The starting design is a nanobody that sits against the helices and neighbouring loops of a STAS domain-containing protein from Gammaproteobacteria. Every structure and binding effect described here is computed, and none has been measured.

Target sequence: MSISSDLNNNALVIHIEEEFNFHCQAEFRQAYEEKIQSDTSGITIDFLRTRYIDSASLGMMLILREYVGKHCQAQENRIELVNCTRDVIEILRVTNFEKLFLLK

Starting nanobody: QVKLEESGGGSVQAGGSLRLSCAASGHIDSNVVMGWFRQVPGKEREGVARILTAINFTWYADSVRDRFTISQDNAKNTVYLQMNSLKLEDTAIYYCTLVFLPRYYGESLRTVWGQGTQVTVSS

Computed backbone of the complex, before any changes:
């Protein structure tokens, strides 16, 4: 399984794989860089299949935030995180990443 | 067993500065969050500052933003809290924390707490 993304109605949804870690770097970057357009107005990261995230993946999410702020209409502080498991939520909370994103 | 040793607390006049240190003993990997909570007697502990050491990402409570700076020395497994422009309301016991993030799927988060160090700000 791999990272995929869909751009519909100026909203991008990125679908993460079972483990979001260092090995995902190129796929994650490509998933948003290939599809974000200047009029892209919403960004969502979908963790439905995701069981585990680490420090490297959190760093990749910060890079996405910076990219969004520079390249499109979406606001970097309103990127949505959806379908997080309890374990993923706990990691986001102890790192205070839930303050940088919209945890849904 | 990982242990945390805080130092640098004490008394200072309002407007002054203090620097807290927290050294982790033993071997720790880079997949940790270190930082401080503080507690005024009779109140709940509140988070003050944290650092995700692997990527040097920092977070601050709104009440201390722009006055406190957290930093790290990875070679010494030590984090520092530079506290500037101290106010009476900063008086509290400051506890260092270390959270071990999971290294793999299924591992639980684990938190280690220091013994606490008193910071007293007077007028």
């Amino acid at each position: 399984m791999s990272i995929s993304s869909d751009l519909n109605n100026n909203a991008l949804v990125i679908h993460i794989e079972e483990e979001f870690n260092f090995h995902c770097q190129a796929e994650f970057r490509q998933a948003y860089e290939e599809k974000i357009q200047s009029d892209t107005s919403g960004i969502t990261i979908d963790f439905l299949r995701t069981r585990y995230i680490d420090s490297a993946s959190l760093g990749m999410m910060l890079i996405l935030r910076e990219y969004v702020g520079k390249h499109c209409q979406a606001q970097e502080n309103r990127i949505e995180l959806v379908n997080c498991t309890r374990d993923v939520i706990e990691i986001l909370r102890v790192t205070n990443f839930e303050k940088l994103f919209l945890l849904k | 067993q990982v242990k945390l040793e805080e130092s640098g607390g004490g008394s200072v006049q309002a407007g002054g500065s203090l620097r807290l240190s927290c050294a982790a003993s033993g071997h720790i990997d880079s997949n940790v969050v270190m930082g401080w909570f503080r507690q005024v007697p009779g109140k709940e502990r509140e988070g003050v500052a944290r650092i995700l050491t692997a990527i040097n990402f920092t977070w601050y409570a709104d009440s201390v933003r722009d006055r406190f700076t957290i930093s790290q020395d990875n070679a010494k497994n030590t984090v520092y809290l530079q506290m500037n422009s101290l106010k009476l309301e900063d008086t509290a016991i400051y506890y260092c924390t270390l959270v071990f993030l999971p290294r793999y799927y299924g591992e639980s988060l684990r938190t280690v707490w220091g013994q606490g160090t008193q910071v007293t700000v007077s007028s």

Residues are numbered sequentially along each chain, without an antibody numbering scheme. In CDR1, Asn31 hydrogen-bonds to target Ser55, and Val33 rests on target Thr95. In CDR2, Arg50 hydrogen-bonds to the target's Asn96 and the backbone of its Arg93 and Val94. Nearby, Leu52 meets target Leu58 and Thr95, Trp59 lies against target Asn96, and Phe57 covers a hydrophobic patch of target Leu62, Phe97 and Leu100. In CDR3, Val99, Leu101 and Leu109 line the target helix running through Glu90 to Thr95, while Pro102, Arg103 and Tyr105 hold the target loop at Arg51 and Tyr52. Each step alters the best design so far, called the template.

The first step changes arginine 50 to leucine and tyrosine 105 to arginine, giving a far poorer predicted binder. The variant cannot be placed reliably on the target, so only the old contacts offer clues. Leucine cannot make the side-chain hydrogen bonds of Arg50, and the new arginine would bring a positive charge close to target Arg51. Either could be responsible.

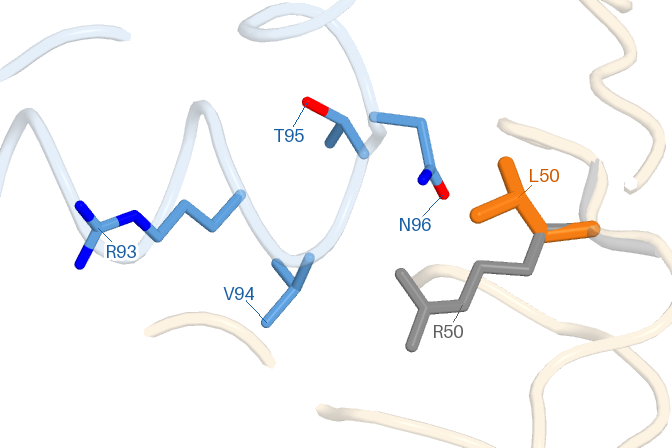
Arginine 50 to leucine, overlaid on the earlier pose, with the old side chain gray, the new one orange and target Arg93 to Asn96 blue. Here and below, any dashes link polar atoms that lie close in one sampled model; only those that persist from model to model count as bonds in the text.

Changing isoleucine 55 to leucine, phenylalanine 57 to tyrosine and leucine 109 to isoleucine yields a comparable predicted binder, and the template stays. Leu55 settles against target Leu58 and Gly59, which isoleucine only grazed, and Ile109 adds target Ile91 to its neighbours. Tyr57 covers the same patch as phenylalanine. Meanwhile, the binder's Arg50 loses its bond to target Arg93, and Leu52 leaves target Leu58. A neutral result like this can hide effects that cancel.

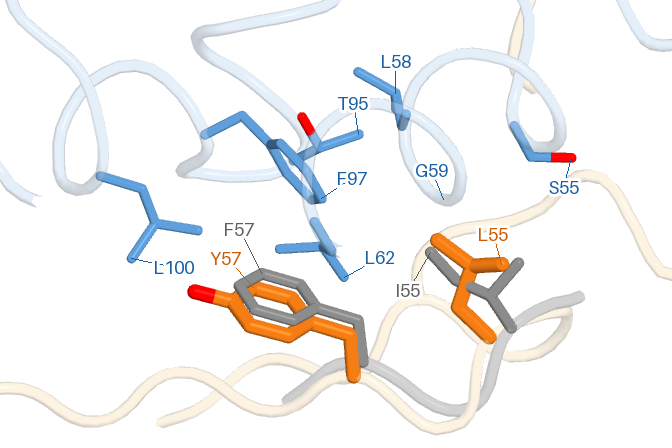
Phenylalanine 57 to tyrosine and isoleucine 55 to leucine, beside target Leu58, Gly59, Leu62 and Phe97.

With phenylalanine 57 to valine and leucine 101 to glycine, the design is a much poorer predicted binder. No dependable pose emerges. Both substitutions remove hydrophobic bulk: valine probably cannot span target Leu62, Phe97 and Leu100, and glycine has no side chain to lay against target Thr95.

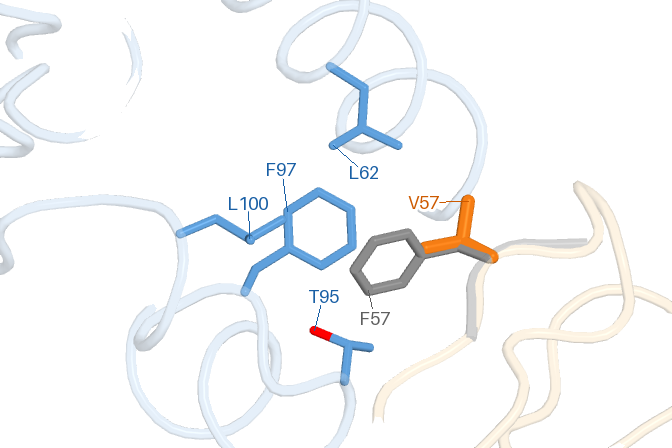
Phenylalanine 57 to valine, overlaid on the earlier pose, near target Leu62, Phe97 and Leu100.

The next step pairs isoleucine 55 to leucine with leucine 109 to isoleucine, and the result is a better predicted binder that becomes the template. Again Leu55 reaches target Leu58 and Gly59, and Ile109 touches target Ile91 as well as Glu90 and Val94. Moving a side chain's branch point seems to improve the fit without adding bulk. This design differs from the earlier triple substitution only at position 57, so the tyrosine there evidently cancelled the gain, perhaps because its hydroxyl suits a hydrophobic patch poorly.

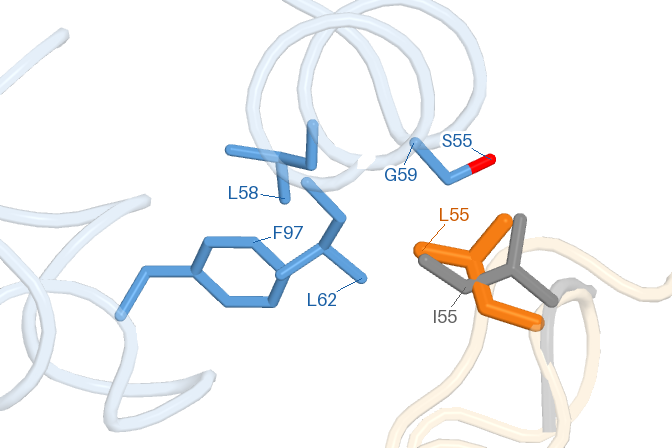
Isoleucine 55 to leucine, with target Ser55, Leu58, Gly59 and Leu62.

Leucine 101 to asparagine, proline 102 to isoleucine and tyrosine 105 to tryptophan together make a far poorer predicted binder. Position 101 lets go of target Thr95, and position 102 loses both target Ile91 and its backbone hydrogen bond to target Tyr52. Trp105 does lie against target Arg51 and Tyr52, but the nanobody shifts and CDR2 loses some packing. The leucine's hydrophobicity and the proline's rigidity may both help seat CDR3.

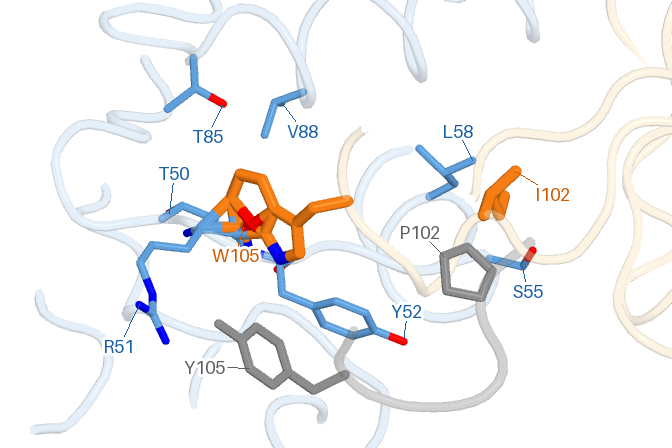
Tyrosine 105 to tryptophan and proline 102 to isoleucine near target Arg51 and Tyr52, with the old binder overlaid on the new pose.

Changing alanine 54 to serine and tyrosine 105 to isoleucine produces a better predicted binder, and both substitutions carry forward. The serine hydroxyl hydrogen-bonds to target Ser55, which alanine hardly reached. Ile105 keeps the packing against target Arg51, adds a backbone-to-backbone hydrogen bond with it, and touches target Asp87. The binder's Asn31 also gains contact with target Asp54 and the Ser55 backbone, although CDR3 gives up its backbone bonds to target Tyr52. The gain cannot be assigned to either substitution alone.

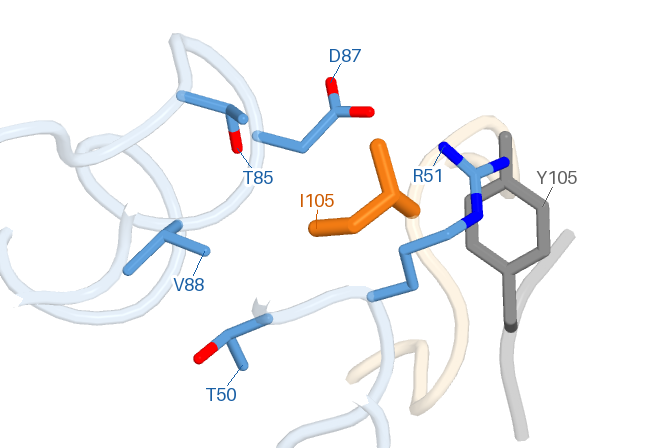
Tyrosine 105 to isoleucine near target Arg51 and Asp87, with the old binder overlaid on the new pose.

On this template, arginine 50 to glutamine with tyrosine 104 to arginine is a much poorer predicted binder. The shorter Gln50 touches target Asn96 but no longer hydrogen-bonds to it or to the Val94 backbone. Arg104 only brushes target Tyr52, where tyrosine had packed. The pose moves, suggesting that an anchor has been lost.

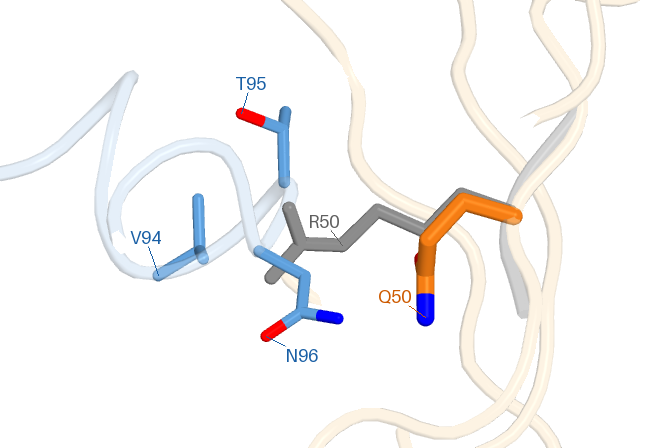
Arginine 50 to glutamine near target Val94, Thr95 and Asn96, with the old binder overlaid on the new pose.

Serine 30 to isoleucine and arginine 103 to tyrosine give a far poorer predicted binder. Ser30 was only marginally in touch with target Ser55, and isoleucine finds no lasting partner. The larger visible loss is at position 103. In the template, that arginine lies against target Tyr52 and Asp54 and pairs its backbone with target Ile53, whereas tyrosine merely skims Tyr52.

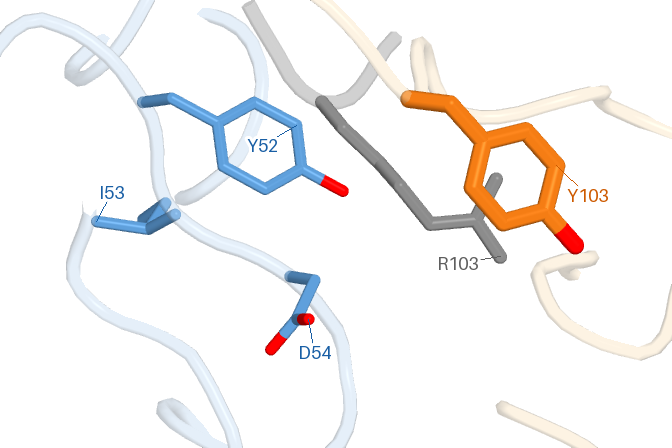
Arginine 103 to tyrosine, beside target Tyr52, Ile53 and Asp54.

When valine 99 goes to arginine and isoleucine 105 to glycine, the design is a much poorer predicted binder. Arg99 still meets target Val94, but Gly105 gives up the packing and backbone bond at target Arg51, and the binder's Arg103 loses its bond to target Ile53. Glycine may leave the loop too flexible, though a bulky charge at position 99 could also be costly.

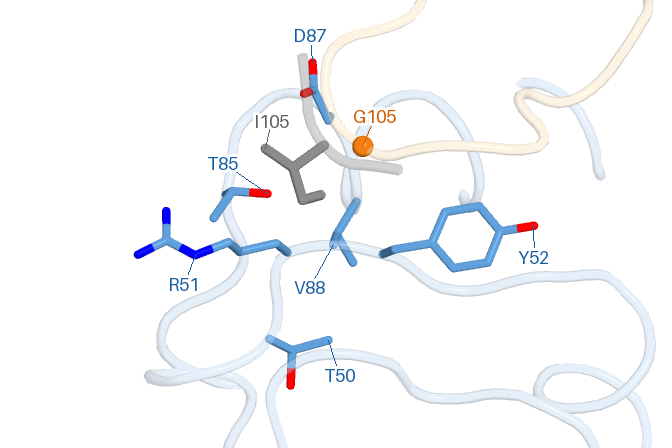
Isoleucine 105 to glycine, with target Arg51, Tyr52 and Asp87.

Another step takes arginine 50 to lysine and leucine 101 to tyrosine, yielding a far poorer predicted binder. Lys50 keeps a hydrogen bond to target Asn96 but not to the Val94 backbone. Tyr101 extends beyond target Thr95 to Leu58 and Ile91, while the binder's Asn31 loses a hydrogen bond to target Ser55. Wider contact need not mean a better fit, and the polar-tipped ring may crowd this largely hydrophobic spot.

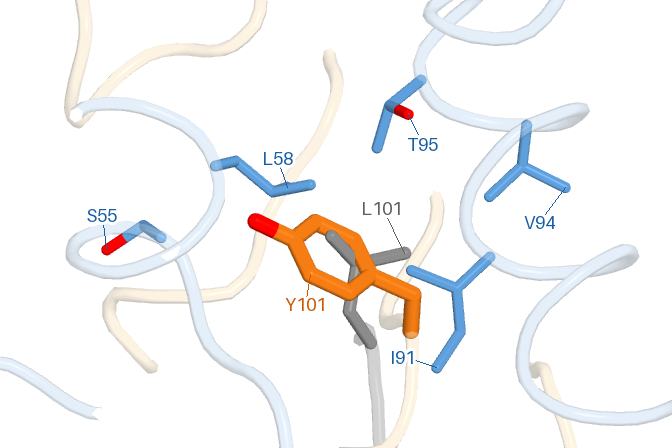
Leucine 101 to tyrosine, among target Leu58, Ile91 and Thr95.

Leucine 55 to glutamine combined with leucine 101 to threonine is a much poorer predicted binder. Gln55 withdraws from target Leu58, and Thr101 trades target Thr95 for Asp54 and Ser55, bonding to the latter's backbone. The nanobody shifts, and its Asn31 loses its hydrogen bonds to target Ser55. The new polar contact apparently cannot repay the loss of the leucines' packing.

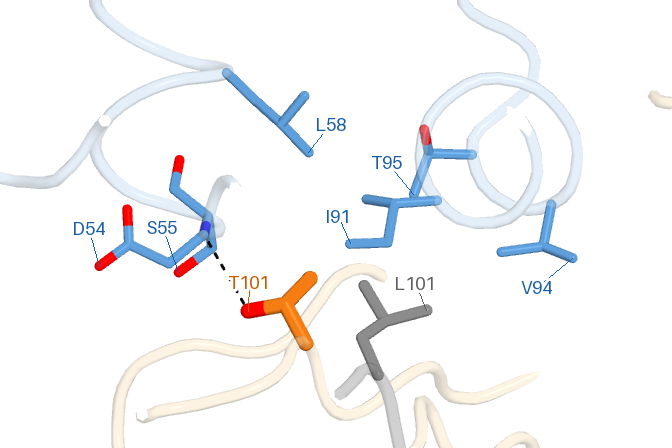
Leucine 101 to threonine, with target Asp54, Ser55 and Thr95.

Changing serine 30 to threonine and serine 54 to proline leaves a far poorer predicted binder. Thr30 makes no stable contact, and Pro54 has no hydroxyl to offer target Ser55. The binder's Asn31 and Leu55 lose contacts too, so proline's constrained backbone may disturb more than its own position.

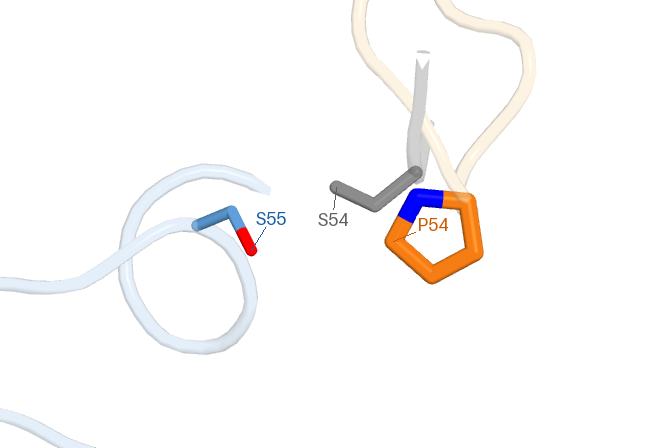
Serine 54 to proline, next to target Ser55.

Leucine 55 to isoleucine, tyrosine 104 to arginine and isoleucine 105 to arginine add up to a poorer predicted binder. Arg105 forms a salt bridge with target Glu18 but lacks isoleucine's backbone bond to target Arg51. Ile55 again only grazes target Leu58 and Gly59, and Arg104 scarcely reaches target Tyr52. The salt bridge seems too little to offset the looser fit.

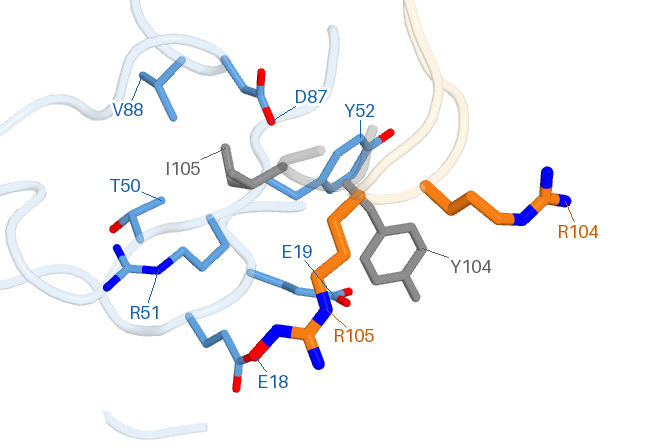
Isoleucine 105 to arginine and tyrosine 104 to arginine, near target Glu18, Arg51 and Tyr52.

With arginine 50 to glutamine, phenylalanine 57 to leucine and isoleucine 109 to leucine, the nanobody is a much poorer predicted binder. In a shifted pose, Gln50 bonds to target Asn96 but not to the Val94 backbone, and Leu57 retains only Leu62 of the target's hydrophobic patch. Leu109 still lies along target Glu90, Ile91 and Val94, which makes the CDR2 substitutions the likelier causes.

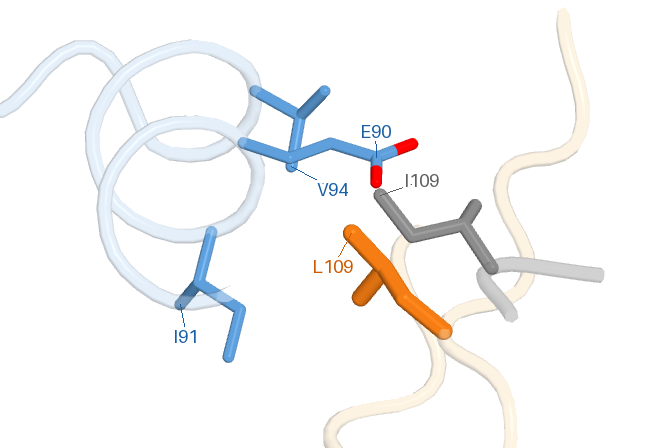
Isoleucine 109 to leucine, against target Glu90, Ile91 and Val94.

Next come arginine 50 to leucine, arginine 103 to valine and isoleucine 109 to arginine, which make a far poorer predicted binder. Its placement is too uncertain for new contacts to be read. Plausible costs are the loss of Arg50's hydrogen bonds, a shorter reach toward target Tyr52 and Asp54, and a long charged chain where isoleucine met target Val94.

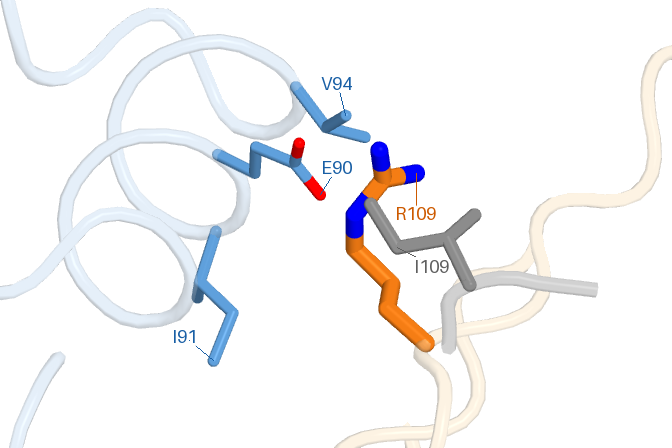
Isoleucine 109 to arginine, with target Glu90, Ile91 and Val94.

Pairing arginine 50 to leucine with leucine 101 to phenylalanine gives a poorer predicted binder. Leu50 touches target Thr95 and Asn96 without hydrogen bonding. Phe101 spreads from target Thr95 to Asp54, Ser55, Leu58 and Ile91, but the pose moves and the binder's Ser54 and Leu55 lose contacts. The drop is smaller than in the earlier Leu50 variants, so the ring may partly compensate, though it is not tested alone.

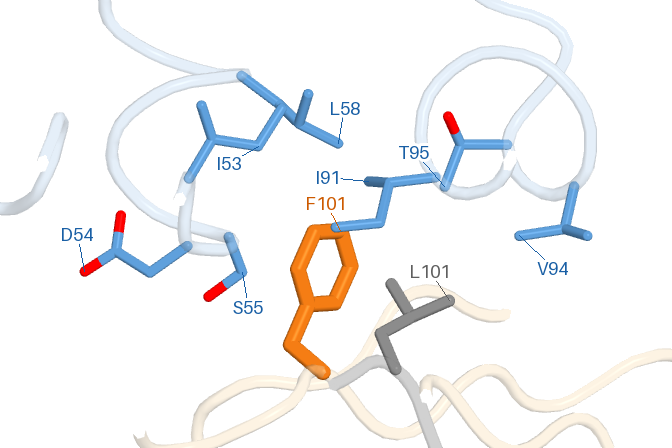
Leucine 101 to phenylalanine, among target Asp54, Ser55, Leu58, Ile91 and Thr95.

Asparagine 31 to glutamate, serine 54 to alanine and tyrosine 104 to arginine produce a better predicted binder, which becomes the template. Glu31 keeps the hydrogen bonds to the side chain and backbone of target Ser55, and now packs against that serine instead of target Asp54. A carboxylate is a strong hydrogen-bond acceptor, which may suit this site. Ala54 and Arg104 make only faint contact, but the backbones of the binder's Pro102 and Arg103 regain their bonds to target Tyr52, and Val33 returns to target Thr95. No single substitution can be credited. Still, Arg104 is acceptable here, which points toward its companions in the earlier losses.

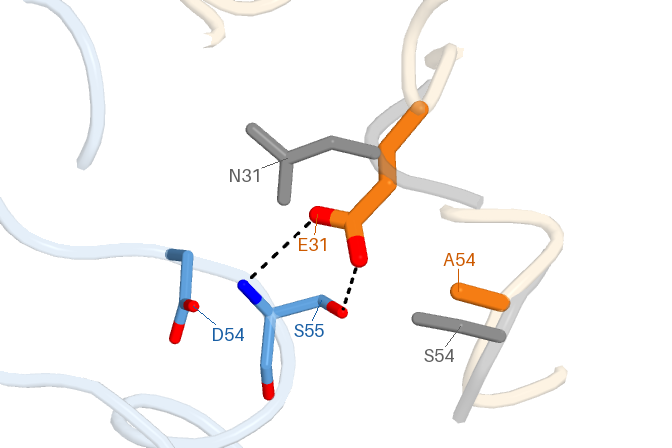
Asparagine 31 to glutamate and serine 54 to alanine, beside target Asp54 and Ser55.

After arginine 50 to lysine and tryptophan 59 to phenylalanine, the design is about as good a predicted binder as the template, which is kept. Lys50 preserves the hydrogen bond to target Asn96 and adds one to the Val94 backbone. Phe59 reaches target Thr95, Phe97 and Leu100 as well as Asn96, while the binder's Leu52 loses target Thr95. Lysine thus seems able to stand in for arginine, casting suspicion on Tyr101 in the earlier lysine variant.

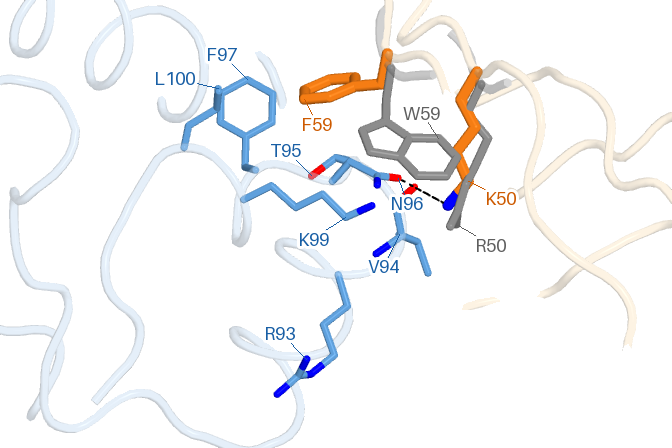
Arginine 50 to lysine and tryptophan 59 to phenylalanine, near target Val94, Asn96, Phe97 and Leu100.

Changing arginine 50 to leucine and phenylalanine 57 to isoleucine results in a far poorer predicted binder. Leu50 touches target Asn96 but cannot bond to it, and Ile57 leaves the hydrophobic patch for target Gly59. The nanobody moves, bringing its own Arg65 near the target's Arg65, where the like charges probably repel.

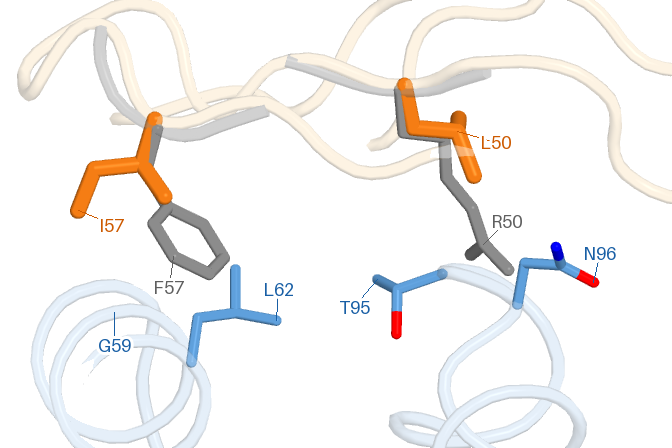
Phenylalanine 57 to isoleucine and arginine 50 to leucine near target Gly59, Leu62 and Asn96, with the old binder overlaid on the new pose.

The best design overall is the template carrying asparagine 31 to glutamate, isoleucine 55 to leucine, tyrosine 104 to arginine, tyrosine 105 to isoleucine and leucine 109 to isoleucine, with position 54 back at alanine. It is a far better predicted binder than the start, and its interface is modelled with confidence.

Final nanobody: QVKLEESGGGSVQAGGSLRLSCAASGHIDSEVVMGWFRQVPGKEREGVARILTALNFTWYADSVRDRFTISQDNAKNTVYLQMNSLKLEDTAIYYCTLVFLPRRIGESIRTVWGQGTQVTVSS

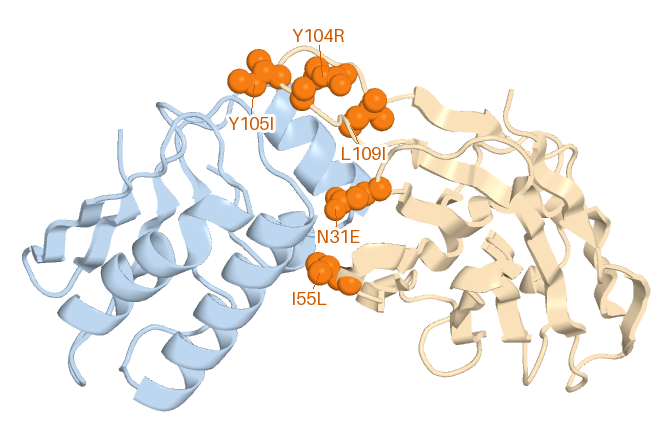
The final complex, with the target pale blue, the binder pale orange and side chains that differ from the start as orange spheres.

Against this target, the predictions favor closely fitted hydrophobic side chains on the helices, flanked by hydrogen bonds, although most of the evidence comes from combined substitutions. The preferred packing puts the binder's Phe57 on target Leu62, Phe97 and Leu100, Leu55 on target Leu58 and Gly59, Leu101 on target Thr95, and Ile109 along target Glu90, Ile91 and Val94. Around this, they favor a long, positively charged donor at position 50, arginine or perhaps lysine, facing target Asn96, and an acceptor such as glutamate at position 31 facing target Ser55. In CDR3, they favor keeping Pro102 and Arg103 against target Tyr52, with isoleucine at position 105 beside target Arg51. They disfavor designs with leucine or glutamine at 50, tyrosine or an aliphatic residue at 57, polar residues at 55 or 101, proline at 54, or glycine at 101 or 105.